The target is a RidA family protein from Hyphomicrobiales.

Target sequence: MTITRYQPGKRLAAAVKHNNTLYLSGQVANDAKGTVEAQTKDILDQIDALLKEAGTDKSKVLMVNIYLPSMADFAAMNGAYDAWVDKNNLPARATIEARLADPNLRVEISAIAALD

Starting minibinder sequence: DAEFERSVLILLEEFKKAKLEKLSDGSFMLTMPLSDKIKDIIAEFEARTVKRAVQNAVYLLLAGGDEGYKIIAVYTTEDGLFKVHFARLPQ

A model of the two together, with the target as the first chain:
Amino acid sequence: MTITRYQPGKRLAAAVKHNNTLYLSGQVANDAKGTVEAQTKDILDQIDALLKEAGTDKSKVLMVNIYLPSMADFAAMNGAYDAWVDKNNLPARATIEARLADPNLRVEISAIAALD
Amino acid sequence: DAEFERSVLILLEEFKKAKLEKLSDGSFMLTMPLSDKIKDIIAEFEARTVKRAVQNAVYLLLAGGDEGYKIIAVYTTEDGLFKVHFARLPQ
């Protein structure tokens, strides 16, 4: 099966498709000055765009990994996440505490999705 | 930036040689080999900068007349192709 690399760059591709599975890289907010809620929504909009670029959608998300520098932000992150998630097609999920590459980043999300 | 502008011109020359297909939904696909020149551009820039260079090269390829084009996808395949999927925006 052919590997397809969406939005390739010098160190990583934003998404990699192999067989019927799409692997999304960790997404962070375009504007690191926003609230946890705003950063989470920005990330989820980016994930939606990558899913669409690869020909799938959030009803096909299988796994979501969420990384928060502080678990104090868990409820605020979930507020934005719950507004986004397809409630008829819930993905598997893990949320852990982890220091991110920039101190202003409050959330990072990676995902794995199915294709048609 | 001179390196970005040079990259746009390199992509434009690659796009002029690419296979251009009109798809059944009215969108377009450019298909070309993943040449060393394209690999060098990918290796130099962040993904969003590569995408922006592709947008500029598509704009120049179409002579800038109708600026209502949107890049749908930019991707590479394991069998060595570089592909650009784009559509004309509604008028």
């Amino acid at each position: 099966m052919t590997i397809t690399r969406y939005q390739p760059g010098k160190r990583l591709a934003a998404a990699v498709k192999h067989n019927n599975t799409l692997y999304l890289s960790g997404q962070v907010a375009n504007d690191a000055k926003g609230t946890v809620e705003a950063q989470t929504k920005d990330i989820l909009d980016q994930i939606d765009a990558l899913l669409k670029e690869a020909g799938t959608d959030k009803s096909k998300v299988l796994m979501v990994n969420i990384y928060l520098p502080s678990m104090a932000d868990f409820a605020a992150m979930n507020g934005a996440y719950d507004a986004w998630v397809d409630k008829n097609n819930l993905p598997a999920r893990a949320t852990i505490e982890a220091r991110l590459a920039d101190p202003n980043l409050r959330v990072e999300i990676s995902a794995i999705a199915a294709l048609d | 930036d001179a390196e970005f502008e040079r990259s746009v011109l390199i992509l434009l020359e690659e796009f002029k040689k690419a296979k251009l297909e009109k798809l059944s939904d009215g969108s377009f696909m450019l298909t070309m080999p993943l040449s060393d020149k394209i690999k060098d551009i990918i290796a130099e820039f962040e993904a969003r900068t590569v995408k922006r260079a592709v947008q500029n090269a598509v704009y120049l390829l179409l002579a800038g007349g109708d600026e209502g084009y949107k890049i749908i996808a930019v991707y590479t395949t394991e069998d060595g192709l570089f592909k650009v999927h784009f559509a004309r925006l509604p008028q």

All structures and binding outcomes described here are computed predictions, not measurements.

## Mutant 1

In our computational screen, R48K is predicted to strengthen binding. The starting design cannot be placed reliably on the target, whereas the mutant adopts a defined pose, with K48 in binder helix 3 grazing target N30. So light a contact does not explain the gain. This mutant becomes the parent, the design to which subsequent mutations are added.

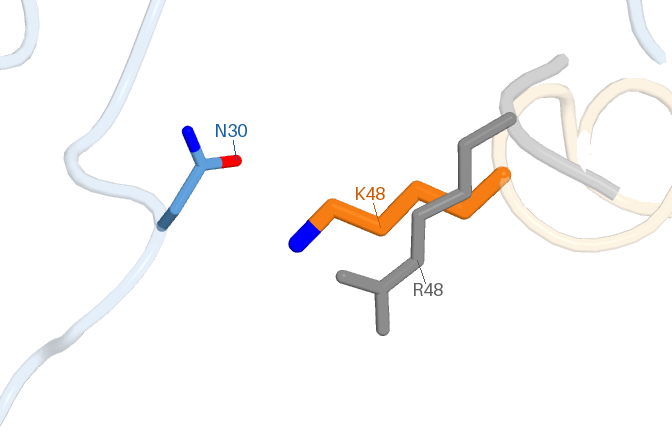
R48K and target N30, with the old side chain in gray, the new one in orange and the target in blue. Throughout, dashed lines are the polar contacts of just the one model drawn; a bond that most other predictions lack is treated as absent in the text.

## Mutant 2

With I42L/A47S/K48E/I72V in place, the target is predicted to be engaged less well than by the parent. In the parent, binder I42 in helix 2 rests against target P8 and G9 and forms a backbone hydrogen bond with target K10. The binder's I72 backbone bonds to target Q7, while its A47 and K48 make only marginal contacts. The mutant has no reliable pose, and no single mutation can be blamed. The parent is retained.

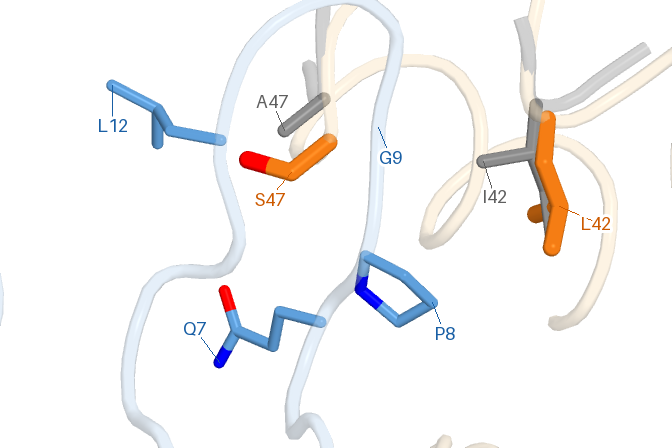
I42L and A47S, with target Q7, P8, G9 and L12.

## Mutant 3

If the parent is given T76W/H85R, it is expected to bind far less strongly. Binder T76 in strand 3 pairs backbone to backbone with target R5, and binder H85 in strand 4 contacts and hydrogen-bonds to target E53. After mutation, no dependable pose remains. Tryptophan may crowd the paired strands, or arginine may fit poorly against E53 despite its complementary charge. Neither mutation is kept.

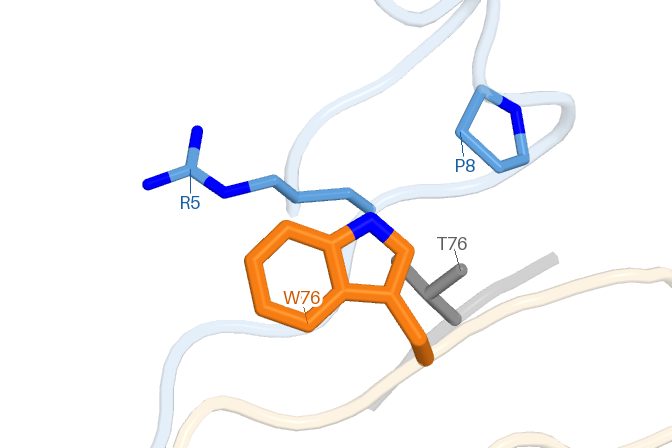
T76W, with target R5 and P8.

## Mutant 4

The screen predicts that I42K/A47Y/Y75V/H85R greatly weakens binding. The mutations alter the binder side chains lying against target P8 and G9 (I42 and, lightly, A47), T4 and Y6 (Y75), and E53 (H85). Disturbing several patches together plausibly explains why the binder no longer settles into a clear pose, although the effects cannot be separated. The parent stands.

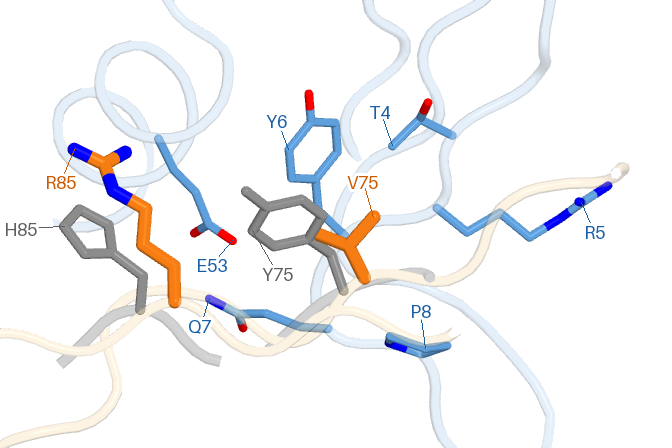
Y75V and H85R, with target T4, R5, Y6, Q7, P8 and E53.

## Mutant 5

With E44T in place, the modelled binder engages the target better than the parent does. Position 44, in binder helix 2, only brushes target K10 before and after. Nearby binder E46, however, gains packing and a salt bridge with K10, suggesting an indirect benefit through the placement of this neighbouring carboxylate. E44T is carried forward.

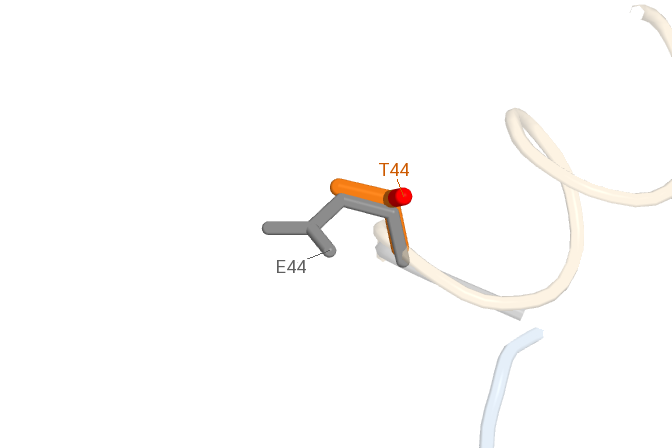
E44T, with no target residue near enough to be drawn.

## Mutant 6

If I42L/Y75F is introduced, binding is expected to be much weaker. In the parent, binder I42 covers target P8 and G9, and binder Y75 in strand 3 lies against target T4 and Y6. Although one mutation merely moves a side-chain branch and the other removes a hydroxyl, the pose becomes uncertain. Either or both could be responsible, and both are discarded.

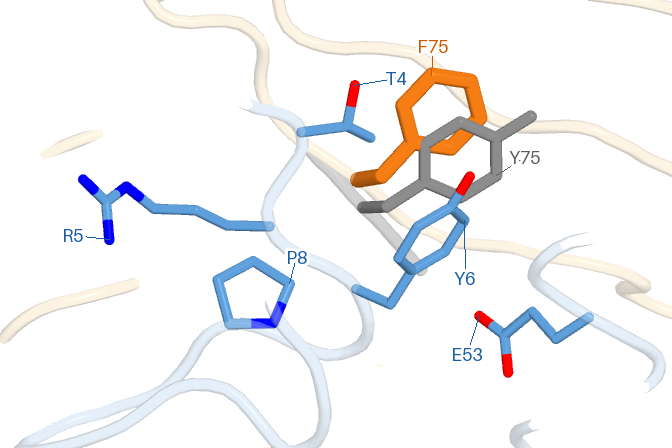
Y75F, with target T4, R5, Y6, P8 and E53.

## Mutant 7

In the screen, K48I/V50E is predicted to weaken binding sharply. Both positions lie in binder helix 3, where K48 has no persistent target contact in this parent and V50 only skims target P8. These sparse contacts do not explain why the mutant lacks a reliable pose. The parent is unchanged.

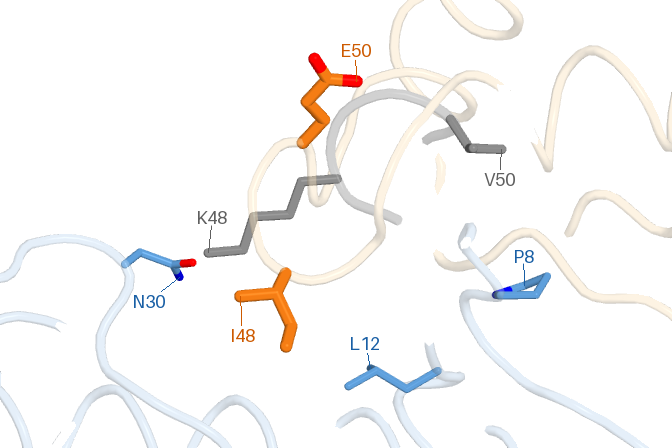
K48I/V50E laid onto the parent's pose, with target P8, L12 and N30.

## Mutant 8

With A47G in place, the target is predicted to be engaged about as well as by the parent. Both residues at this helix 3 position lightly touch target Q7, P8 and G9. Elsewhere, hydrogen bonds form from binder K48 to target Q46 and from the binder V74 backbone to target E53. Others disappear, from the binder I72 and V74 backbones to target Q7 and from binder H85 to target E53. The exchanges may roughly cancel, and A47G is not adopted here.

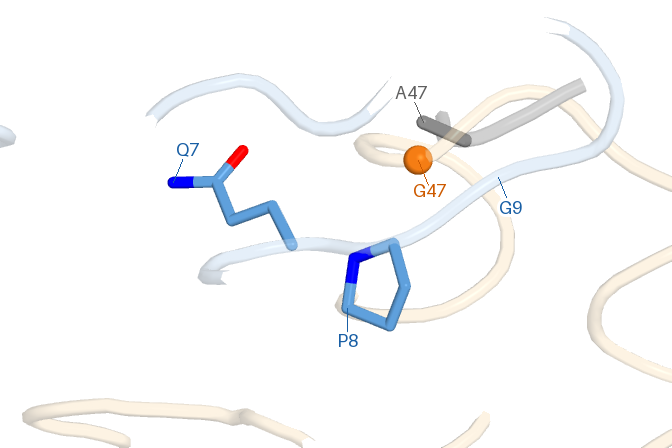
A47G, with target Q7, P8 and G9.

## Mutant 9

If the parent acquires V74Y, it is expected to bind more strongly. Position 74, in binder strand 3, keeps its backbone pairing with target Q7. Tyrosine additionally packs against target Q7 and P8 and hydrogen-bonds to the P8 backbone. Binder K51 gains a hydrogen bond to Q7, while the binder I72 backbone loses one. Aromatic rings pack well against proline, so tyrosine probably covers a surface that valine cannot reach. V74Y joins the parent.

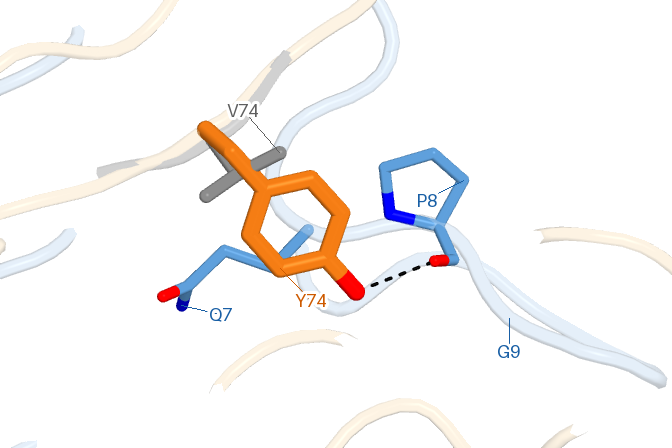
V74Y, with target Q7, P8 and G9.

## Mutant 10

Our screen predicts that A47G/A73Q strengthens binding. In binder strand 3, A73 contacts only target E53, whereas the longer, polar glutamine also reaches target Y6 and Q7 and hydrogen-bonds to Q7. Binder G47 keeps alanine's faint contacts, binder K48 gains a hydrogen bond to target N30, and binder K51 releases Q7. Because A47G alone is about neutral in an earlier parent, A73Q is the likelier source of the gain. Both are carried forward.

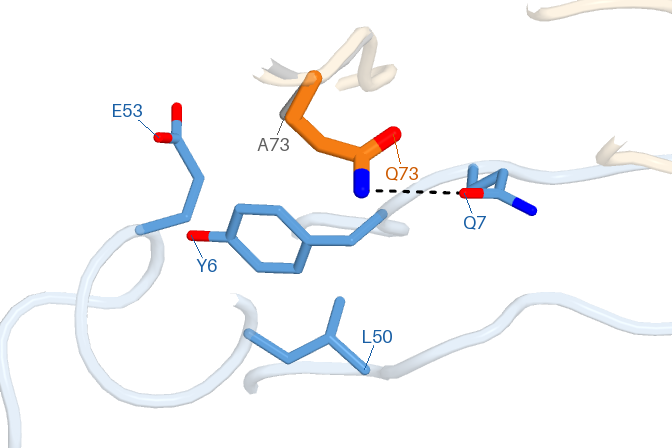
A73Q, with target Y6, Q7, L50 and E53.

## Mutant 11

With Y74T/D79L in place, predicted engagement is poorer than the parent's. Binder T74 preserves the backbone pairing with target Q7 but loses the packing against Q7 and P8 and the hydrogen bond to P8. In a binder loop, L79 meets target T2 more closely than aspartate does. Loss of the ring probably outweighs this addition, although neither mutation is tested alone. The parent is retained.

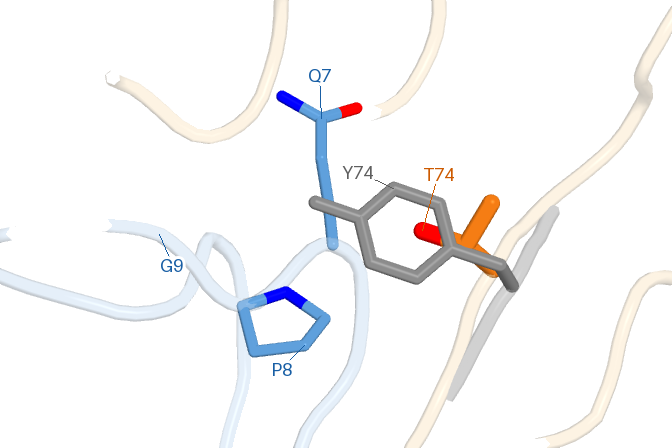
Y74T, with target Q7, P8 and G9.

## Mutant 12

If I72L/Y74F/Y75M/E78D is introduced, the binder is expected to hold the target more tightly. Binder F74 keeps the ring packing against target Q7 and P8, suggesting that the tyrosine hydroxyl is dispensable. The flexible binder M75 retains target T4 and Y6 and also reaches E53, which binder position 72 still only grazes. Binder loop residue D78 preserves the packing and hydrogen bonds with target I3 and adds target T2.

Nearby, binder T77 gains contact with target T2 and T4, while binder Q73 loses packing against target Q7 and shifts its hydrogen bond to that residue's backbone. Broader coverage of the target's N-terminal segment may explain the gain, but no mutation is isolated. All four are kept.

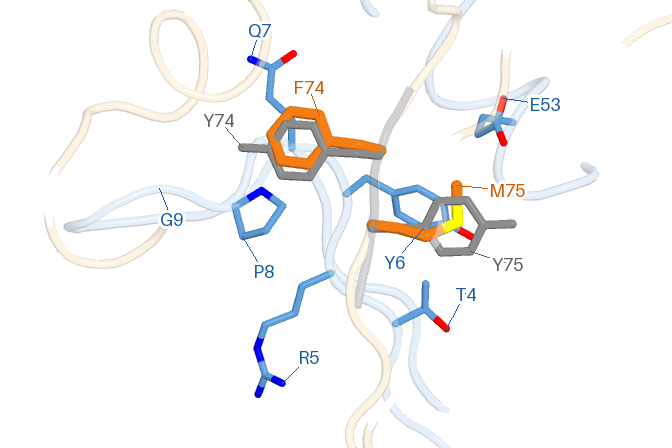
Y74F and Y75M, with target T4, R5, Y6, Q7, P8, G9 and E53.

## Mutant 13

In the screen, R88K is predicted to leave binding essentially unchanged. Neither side chain at this position in binder strand 4 makes lasting contact with the target, and the positive charge is conserved. The parent keeps R88.

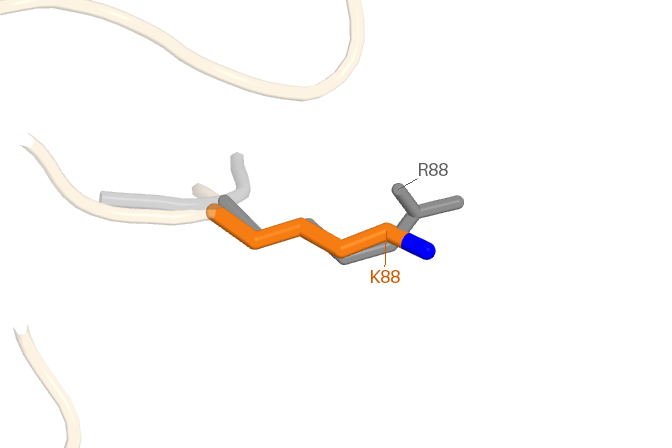
R88K, with no target residue close enough to show.

## Mutant 14

With I42Y in place, the target is predicted to be engaged far worse than by the parent. Binder Y42 retains contact with target P8 and the backbone bond to target K10, but no longer packs against target G9. The salt bridge from binder E46 to K10 also disappears. The larger ring probably fits this target loop less closely than compact, β-branched isoleucine. The mutation is discarded.

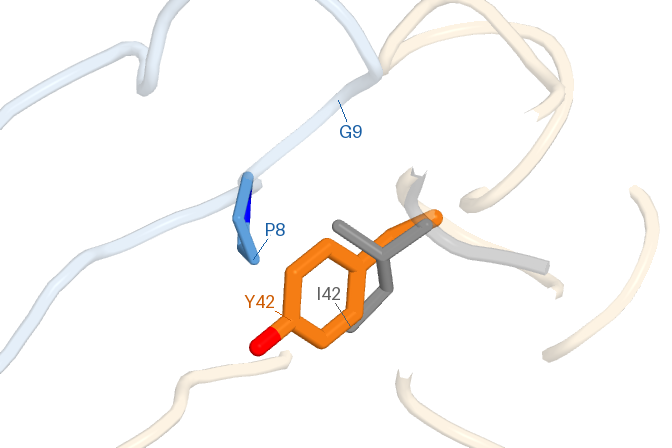
I42Y, with target P8 and G9.

## Mutant 15

If the parent receives I42L/A43R/F74D/D78G, it is expected to bind far less strongly. Binder L42, like tyrosine, loses target G9, while position 43 still only brushes target K10. Binder D74 gives up target Q7 and P8 and sits against the like-charged target E53. Binder M75 takes over those contacts, suggesting that the strand has slipped in register. Binder G78 loses the packing against target T2 and the hydrogen bonds to target I3, and binder K48 and Q73 also lose hydrogen bonds. Any of these changes may contribute, and the parent stands.

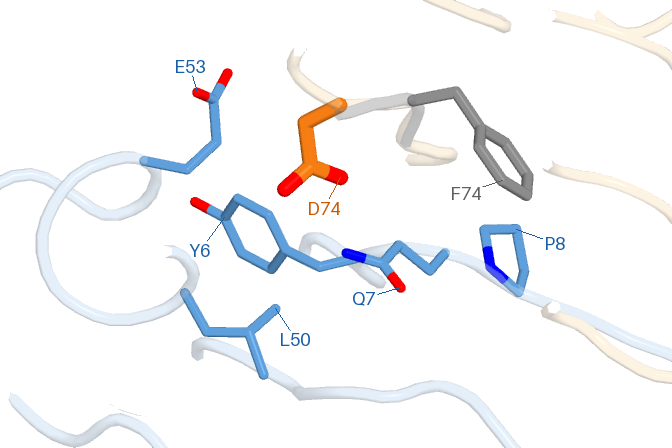
F74D, with target Y6, Q7, P8, L50 and E53.

## Mutant 16

In our computational screen, G64A/I71V/A87R is predicted to strengthen binding. These binder positions, in a loop, strand 3 and strand 4 respectively, make no consistent target contact before or after mutation. Binder Q73 regains packing against target Q7, but the contacts do not otherwise explain the gain. All three mutations are kept.

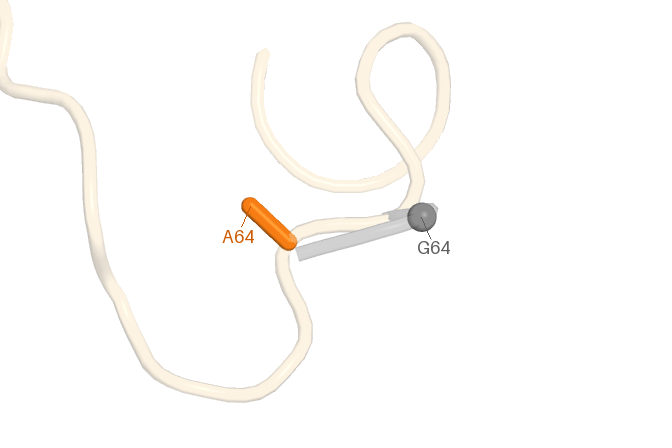
G64A, with the parent laid onto the mutant's pose and no target residue near enough to be drawn.

## Final design and target preferences

Mutant 16 is the best design overall. It has a confidently modelled interface and is predicted to bind far better than the starting design, from which it differs by E44T/A47G/R48K/G64A/I71V/I72L/A73Q/V74F/Y75M/E78D/A87R.

Final sequence: DAEFERSVLILLEEFKKAKLEKLSDGSFMLTMPLSDKIKDIIATFEGKTVKRAVQNAVYLLLAAGDEGYKVLQFMTTDDGLFKVHFRRLPQ

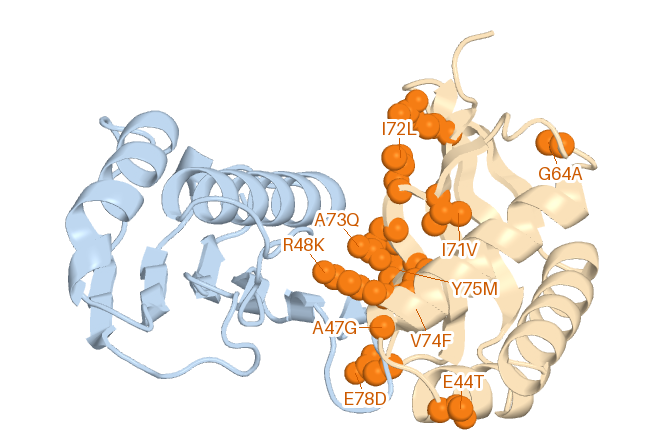
The final complex, with the target in pale blue, the binder in pale orange and side chains that differ from the start as orange spheres.

The predictions favor a binder that lays a strand along the target's N-terminal segment, with the backbones of binder positions 74, 76 and 78 bonded to target Q7, R5 and I3. On this framework, they favor an aromatic ring at 74 against target Q7 and P8, and a long polar side chain at 73 reaching target Y6, Q7 and E53. The best design also has methionine at 75 across target T4, Y6 and E53, threonine at 77 against target T2, an acidic residue at 78 bonding to the target I3 backbone, and histidine at 85 against target E53, although none of these is tested singly.

At the target loop from P8 to R11, the predictions favor isoleucine at binder position 42, since every mutant replacing it fares worse. The binder I42 and F45 backbones hold target K10, and acidic binder E46 forms a salt bridge, with target K10 in earlier parents and R11 in the final design. At binder position 48, lysine is preferred to arginine and ultimately hydrogen-bonds to target N30.

The predictions argue most directly against tyrosine at binder position 42. With less certainty, because the mutations occur in combination, they also disfavor small or acidic residues at 74, tryptophan at 76, glycine at 78 and arginine at 85.